# A nanobody against a molybdopterin synthase sulfur carrier subunit

The starting design is a 115-residue nanobody set against the sulfur carrier subunit of a bacterial molybdopterin synthase. All structures and binding outcomes here are computed predictions rather than measurements, and only experiments could confirm them.

Target sequence: MSIITVKIPTPLRPLTAGQAEVKIEGATVGEVLRKMDSQFKGFGDRVLDDGQTVKRFINVFVNEDNIRDKKELDTELKNGDTISILPSIAGGKLATKRHKIYKKFL

Starting nanobody: QVQLQESGGGLVQAGGSLRLSCAASGSSVSKNVMTWYRQAPGKQREWVATMVDPDRLLYASSVEGRFTLSRDNAKNTVYLQMNSLKPEDTAVYYCNLLEDMSQYWGQGTQVTVSS

A model of the two together, with the target as the first chain:
Amino acid sequence: MSIITVKIPTPLRPLTAGQAEVKIEGATVGEVLRKMDSQFKGFGDRVLDDGQTVKRFINVFVNEDNIRDKKELDTELKNGDTISILPSIAGGKLATKRHKIYKKFL
Amino acid sequence: QVQLQESGGGLVQAGGSLRLSCAASGSSVSKNVMTWYRQAPGKQREWVATMVDPDRLLYASSVEGRFTLSRDNAKNTVYLQMNSLKPEDTAVYYCNLLEDMSQYWGQGTQVTVSS
Repeated sequence: MSIITVKIPTPLRPLTAGQAEVKIEGATVGEVLRKMDSQFKGFGDRVLDDGQTVKRFINVFVNEDNIRDKKELDTELKNGDTISILPSIAGGKLATKRHKIYKKFL
Repeated sequence: QVQLQESGGGLVQAGGSLRLSCAASGSSVSKNVMTWYRQAPGKQREWVATMVDPDRLLYASSVEGRFTLSRDNAKNTVYLQMNSLKPEDTAVYYCNLLEDMSQYWGQGTQVTVSS
């Protein structure tokens, strides 16, 4: 099992009792997000649709890569990976790489 | 256009109680995450309490057992009942509504607790 850092954007920090980062053990993005919901009740309802897919106004990154370009919730994780949960950027296209414009949400 | 208006602040002696209100318009308190923050002079804004829904209430350890969240859906209003107030609770209290990833803030209400 890999130790993962989940970075919580400012708007969602009330759901994690004000925490900006949470360490979670998990092998896939889905497993980690499900554990986050178990630990912080209400987290899943704000990030996932029915526990199955990431909401359209949210992007989830493993390190610099958007999971929408990988296996989505089945995306595999390595020890020390970082999951970032960020808003979808306006402009007609989903962000494919995490970049500095997201800094205001971290 | 979401607007939030806090009220109920004031001057109170230590050990006293106050109830803050946050009335919302342009969005529903029952469908969104409602949070109270506070900010004392010279300090960073501090998370106080969050209502995810009526069954999922979260409190900062510094206020747990003394502060209680509730809401009135018909008035579209969230309340923060503050009991056993301490001088350390002195701050401007802000209401926050989270709709998806958009945050909306009220203007704040001053709470001053004298010893």

Numbering runs sequentially along each chain, not by an antibody scheme. The nanobody gathers around the target's helical P11, L12, P14 and L15. From CDR1, CDR2 and the framework, T35, T50 and W47 meet target P14, while V33, V52 and L58 meet target L15. R56 lies against target K41. In CDR3, L98 and Q103 touch target P11, D100 rests on target F57, and M101 reaches target P9, P11, L12, F57, I58 and P87.

Each variant mutates the incumbent, the best nanobody so far, and is compared with it.

## Variant 1

Q: What does R56M+L98Y do, changing CDR2 and CDR3 together?

A: The modelled interaction gets much weaker, and the starting design stays. R56 lay against target K41 and L98 against target P11, but the variant cannot be placed reliably, so its contacts are unknown. Tyrosine may crowd the proline, though neither mutation is tested alone.

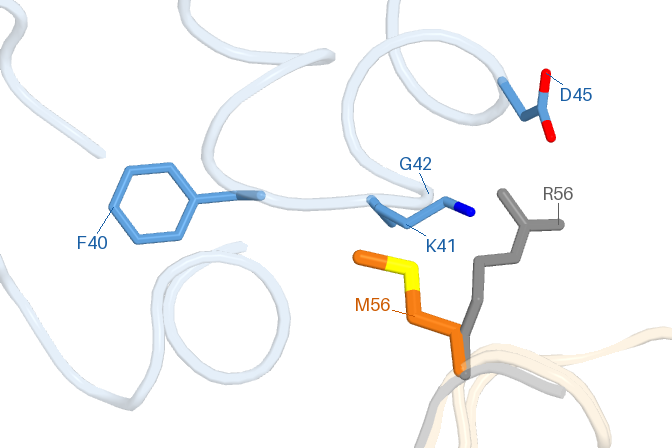
R56M, laid onto the earlier pose near target F40, K41, G42 and D45, with the old side chain gray, the new one orange and target residues blue. Only one of the repeated predictions is pictured each time, with dashes for its possible hydrogen bonds; the description keeps to bonds found in a majority of the models.

## Variant 2

Q: How does T50S, in CDR2, fare?

A: It is expected to help, and joins the incumbent. Threonine rested against target P14; serine keeps that contact and adds a hydrogen bond to the proline's backbone. Shedding a methyl group probably lets the hydroxyl find a better angle.

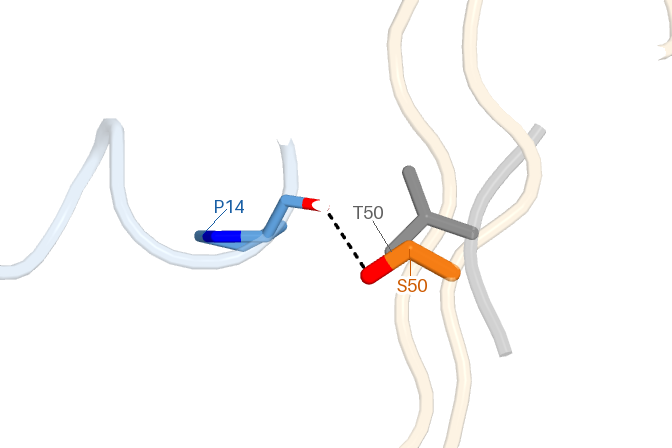
T50S beside target P14.

## Variant 3

Q: What follows from P54G+Q103M, in CDR2 and CDR3?

A: The modelled interaction gets much stronger, and both mutations are carried forward. Position 54 has no lasting target contact before or after. M103 touches target P11 as glutamine did, but offers the ring a less polar partner. Elsewhere, W47 regains contact with target P14, and R56 forms a hydrogen bond to the backbone of target L15. Glycine may let CDR2 settle, but the credit cannot be divided.

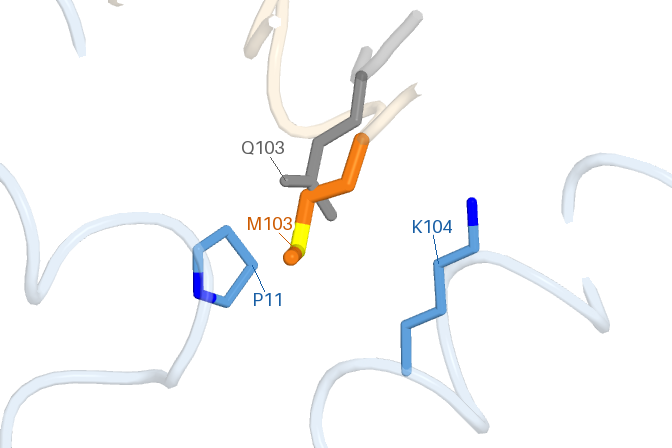
Q103M with target P11 and K104.

## Variant 4

Q: What is the effect of V33P, in CDR1?

A: This mutation is expected to hurt badly and is dropped. Valine lay against target L15, whereas proline meets target R46. Losing a good hydrophobic pairing, and perhaps distorting the backbone, seems to outweigh a new contact between M103 and target T10.

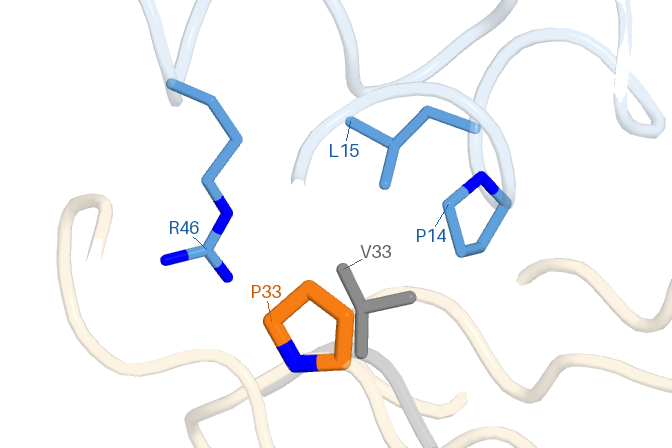
V33P among target P14, L15 and R46.

## Variant 5

Q: How does S50R, in CDR2, compare with the incumbent?

A: The modelled interaction weakens sharply, so serine stays. S50 touched target P14 and hydrogen-bonded to its backbone, while the arginine variant has no dependable placement. A long, charged side chain probably cannot fit where a small hydroxyl sits comfortably.

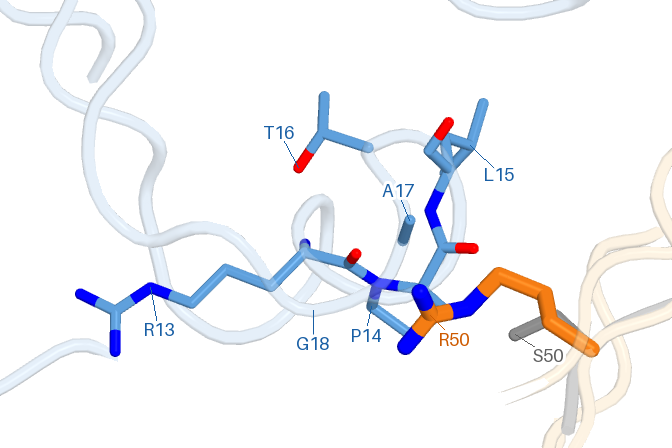
S50R, laid onto the earlier pose, with target R13 through G18.

## Variant 6

Q: What happens with V33G+V52F, in CDR1 and CDR2?

A: The pair is expected to hurt greatly and is discarded. Both valines touched target L15. G33 only grazes target R46, while F52 spreads across target P14, L15 and R46. Meanwhile T35 loses target P14, W47 loses target G18, and the S50 hydrogen bond disappears. The ring may push its neighbours away, or glycine may leave a gap.

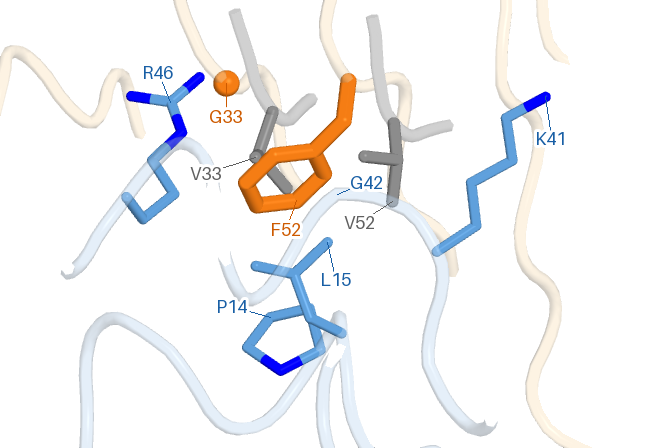
V33G+V52F near target P14, L15 and R46.

## Variant 7

Q: What does M101V do in CDR3?

A: The modelled interaction becomes far weaker, and methionine is kept. It spanned target P11, L12, F57, I58 and P87, of which valine reaches only P87. W47 also loses target P14. Both side chains are hydrophobic, so this pocket appears to need methionine's length and flexibility.

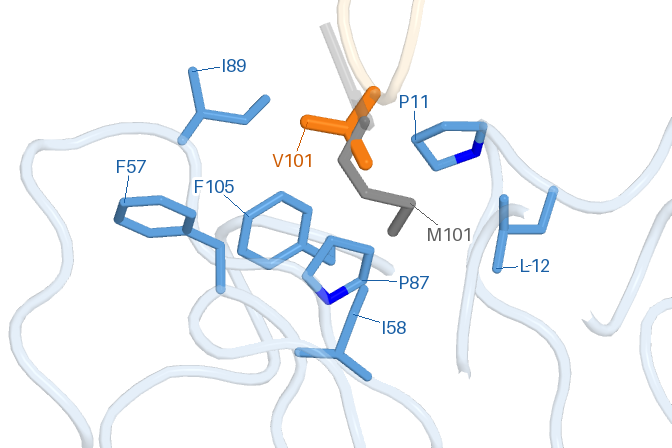
M101V with target P11, L12, F57, I58 and P87.

## Variant 8

Q: How does D100M, also in CDR3, turn out?

A: The modelled interaction is about the same, so the incumbent stands. Methionine rests on target F57 just as aspartate did, and W47 loses target P14. A greasier partner for the aromatic ring brings no net benefit, and the negative charge seems dispensable.

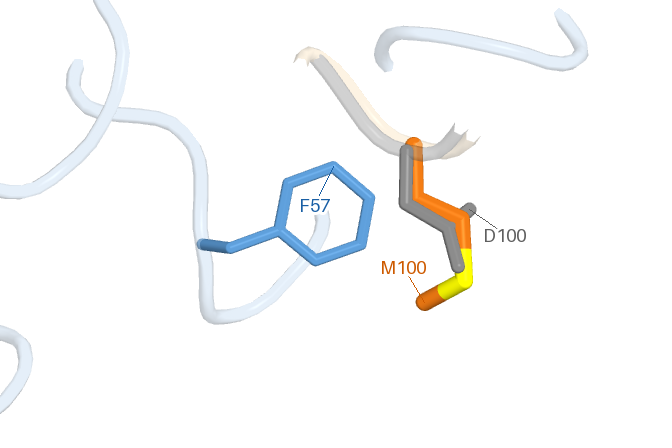
D100M beside target F57.

## Variant 9

Q: What comes of T35D+S50V, in CDR1 and CDR2?

A: Together they are expected to hurt severely, and neither is kept. T35 and S50 both touched target P14, but the variant yields no trustworthy arrangement. Aspartate would bring a charge against a nonpolar ring, and valine lacks the hydroxyl that bonds to the target backbone. Either could be responsible.

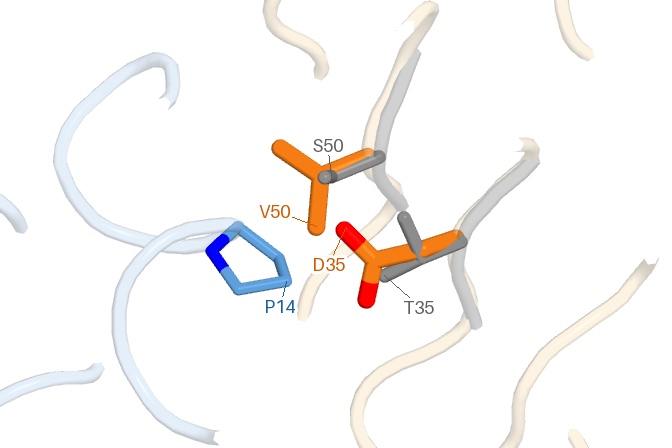
T35D+S50V, laid onto the earlier pose, beside target P14.

## Variant 10

Q: What is the result of R56K, in CDR2?

A: It leaves the modelled interaction essentially unchanged and is not adopted. Arginine touched target F40 and K41 and hydrogen-bonded to the backbones of target L15 and K41. Lysine keeps only the side-by-side contact with target K41, suggesting that those hydrogen bonds contribute little overall.

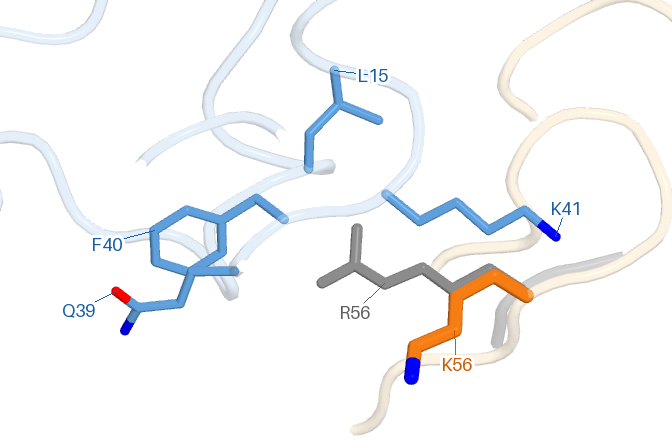
R56K with target L15, F40 and K41.

## Variant 11

Q: How does the nanobody respond to D100F, in CDR3?

A: The modelled interaction gets much weaker, and aspartate remains. Phenylalanine extends the contact from target F57 to target K55 and I58, and M103 gains target T10. However, W47 loses target P14, S50 loses its hydrogen bond, and R56 loses its bond to target L15. Since flexible methionine is tolerated here, the rigid ring may be shifting the whole nanobody.

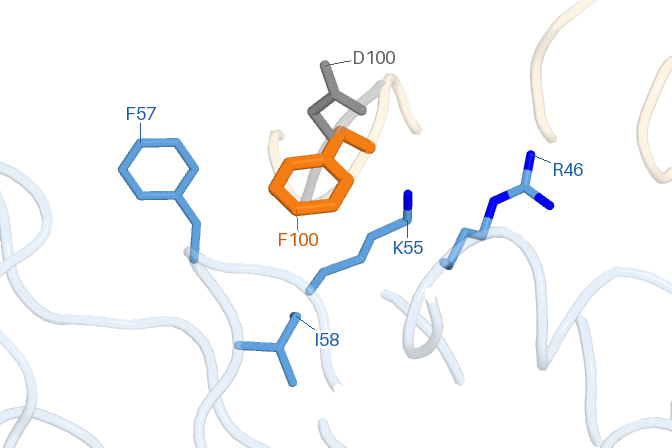
D100F with target K55, F57 and I58.

## Variant 12

Q: What does L58I+D100W do, in CDR2 and CDR3?

A: A large loss is predicted, and both mutations are dropped. The nanobody's L58 only brushed target P14, L15 and A17; isoleucine settles against A17. Tryptophan trades target F57 for target R46 and K55. As with D100F, M103 gains target T10 while W47 loses target P14 and R56 its bond to target L15. That resemblance points toward the ring, without clearing L58I.

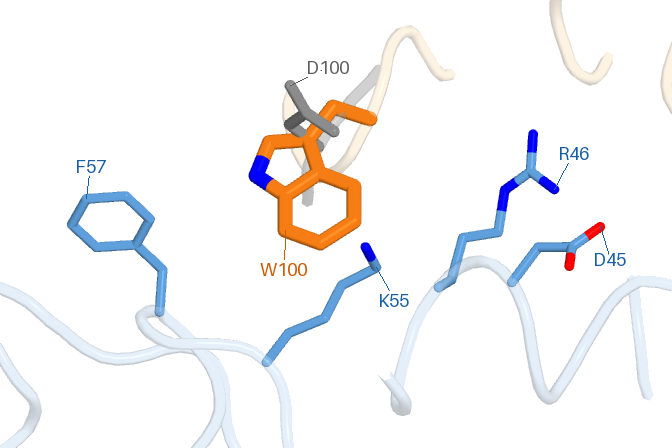
D100W with target R46, K55 and F57.

## Variant 13

Q: How does L58N+L98I, in CDR2 and CDR3, perform?

A: This combination is expected to hurt a great deal and is set aside. N58 exchanges leucine's light contacts for a hydrogen bond to the backbone of target K41, and I98 adds target P14 to P11. R56 gives up its backbone bonds and target F40 for a salt bridge with target D45, while V33 gains target R46 and M103 gains target T10. The interface rearranges, but these contacts do not clearly explain the loss.

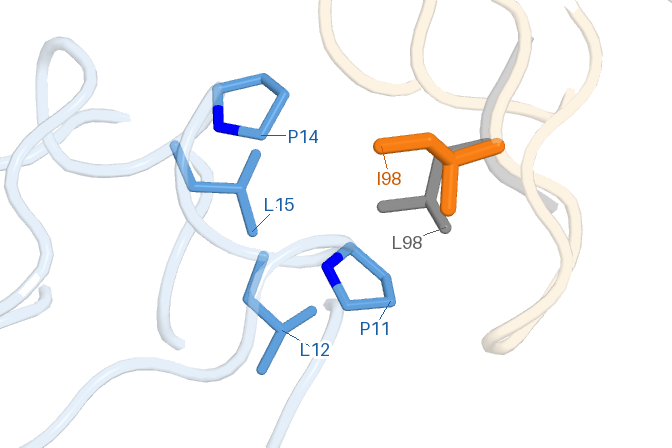
L98I with target P11, L12, P14 and L15.

## Variant 14

Q: What is the outcome of L58S+S102N, in CDR2 and CDR3?

A: The modelled interaction gets weaker, so the incumbent holds. Of leucine's light contacts with target P14, L15 and A17, serine keeps only P14. Position 102 has no persistent target contact either way. W47 loses target P14 and S50 its hydrogen bond, so leucine may support these neighbours, although S102N could also contribute.

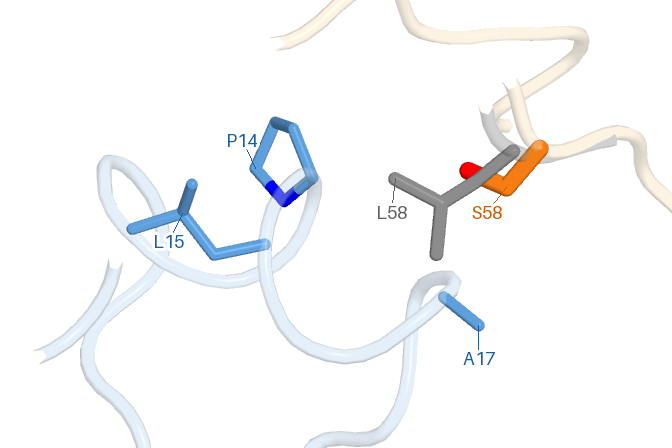
L58S with target P14, L15 and A17.

## Variant 15

Q: What happens with D55N+R56H, both in CDR2?

A: The pair is expected to help, and both mutations enter the incumbent. The nanobody's position 55 makes no stable target contact before or after. Histidine stays against target K41 but lacks arginine's backbone hydrogen bonds and its contact with target F40. The contacts do not explain the gain; less positive charge beside the target lysine might matter, but so might D55N.

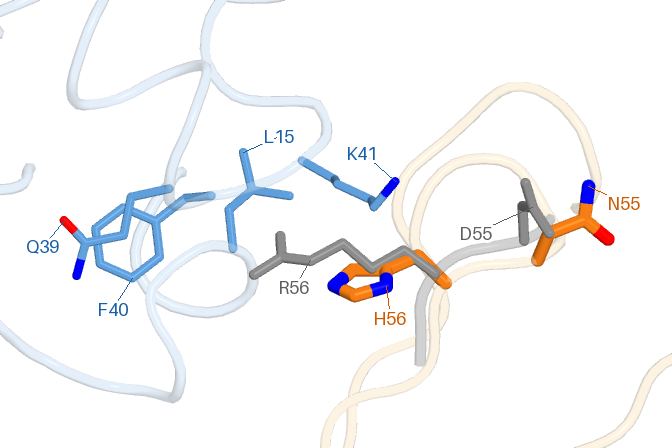
D55N+R56H near target L15, F40 and K41.

## Variant 16

Q: What does H56E+M103V do, in CDR2 and CDR3?

A: The modelled interaction becomes far weaker, and neither mutation is kept. Position 56 still touches target K41, and position 103 still touches target P11, so the contacts leave the loss unexplained. Glutamate forms no salt bridge with the lysine and may be repelled by nearby target D45, while shorter valine may cover the proline less well.

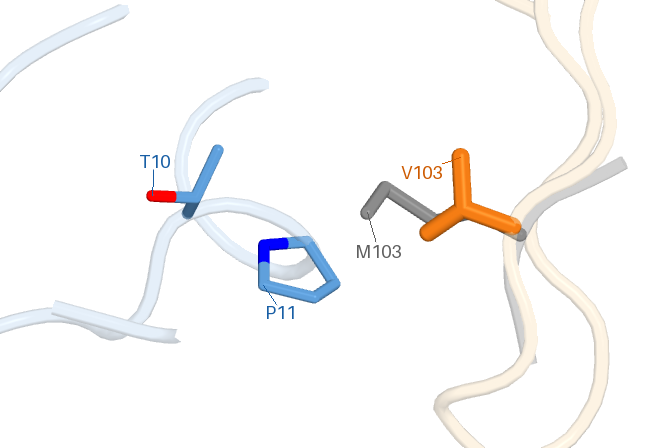
M103V with target T10 and P11.

## The final design and what the target wants

The best design is variant 15, carrying T50S+P54G+D55N+R56H+Q103M. Its modelled interaction is much stronger than the starting design's, and its interface is predicted with confidence.

Final nanobody: QVQLQESGGGLVQAGGSLRLSCAASGSSVSKNVMTWYRQAPGKQREWVASMVDGNHLLYASSVEGRFTLSRDNAKNTVYLQMNSLKPEDTAVYYCNLLEDMSMYWGQGTQVTVSS

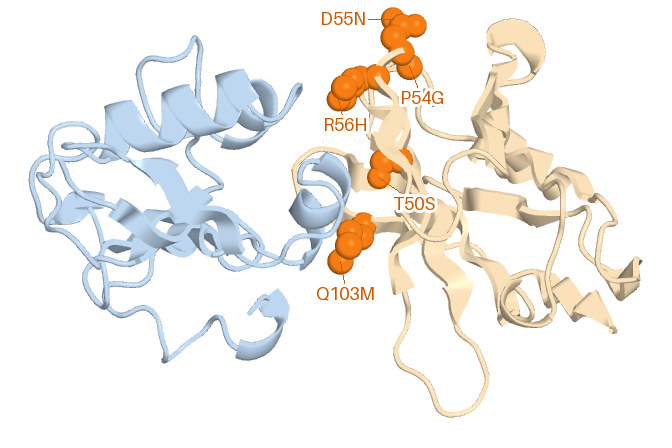
The final complex, with the target pale blue, the nanobody pale orange and side chains that differ from the start as orange spheres.

The predictions favor close, largely nonpolar coverage of the target's proline-rich helical patch. The clearest preferences are for long, flexible M101 in the pocket of target P11, L12, I58 and P87, small S50 bonding to the backbone of target P14, and V33 against target L15. Around them, T35 and W47 cover target P14, V52 and L58 cover target L15, and L98 and M103 cover target P11.

The edge allows more variety. Position 56 accepts arginine, lysine or histidine beside target K41, and position 100 accepts aspartate or methionine. D53 forms a salt bridge with target R46, though it also lies near the like-charged target D45. G54, N55, H56 and M103 are favored only as the pairs in which they arrive.

The predictions argue against valine at 101, proline at 33, arginine at 50 and aromatic rings at 100. Variants that replace L58 or L98 also do worse, though always alongside another mutation. Above all, the predictions favor preserving the fit around target P11, P14 and L15 over collecting extra contacts elsewhere.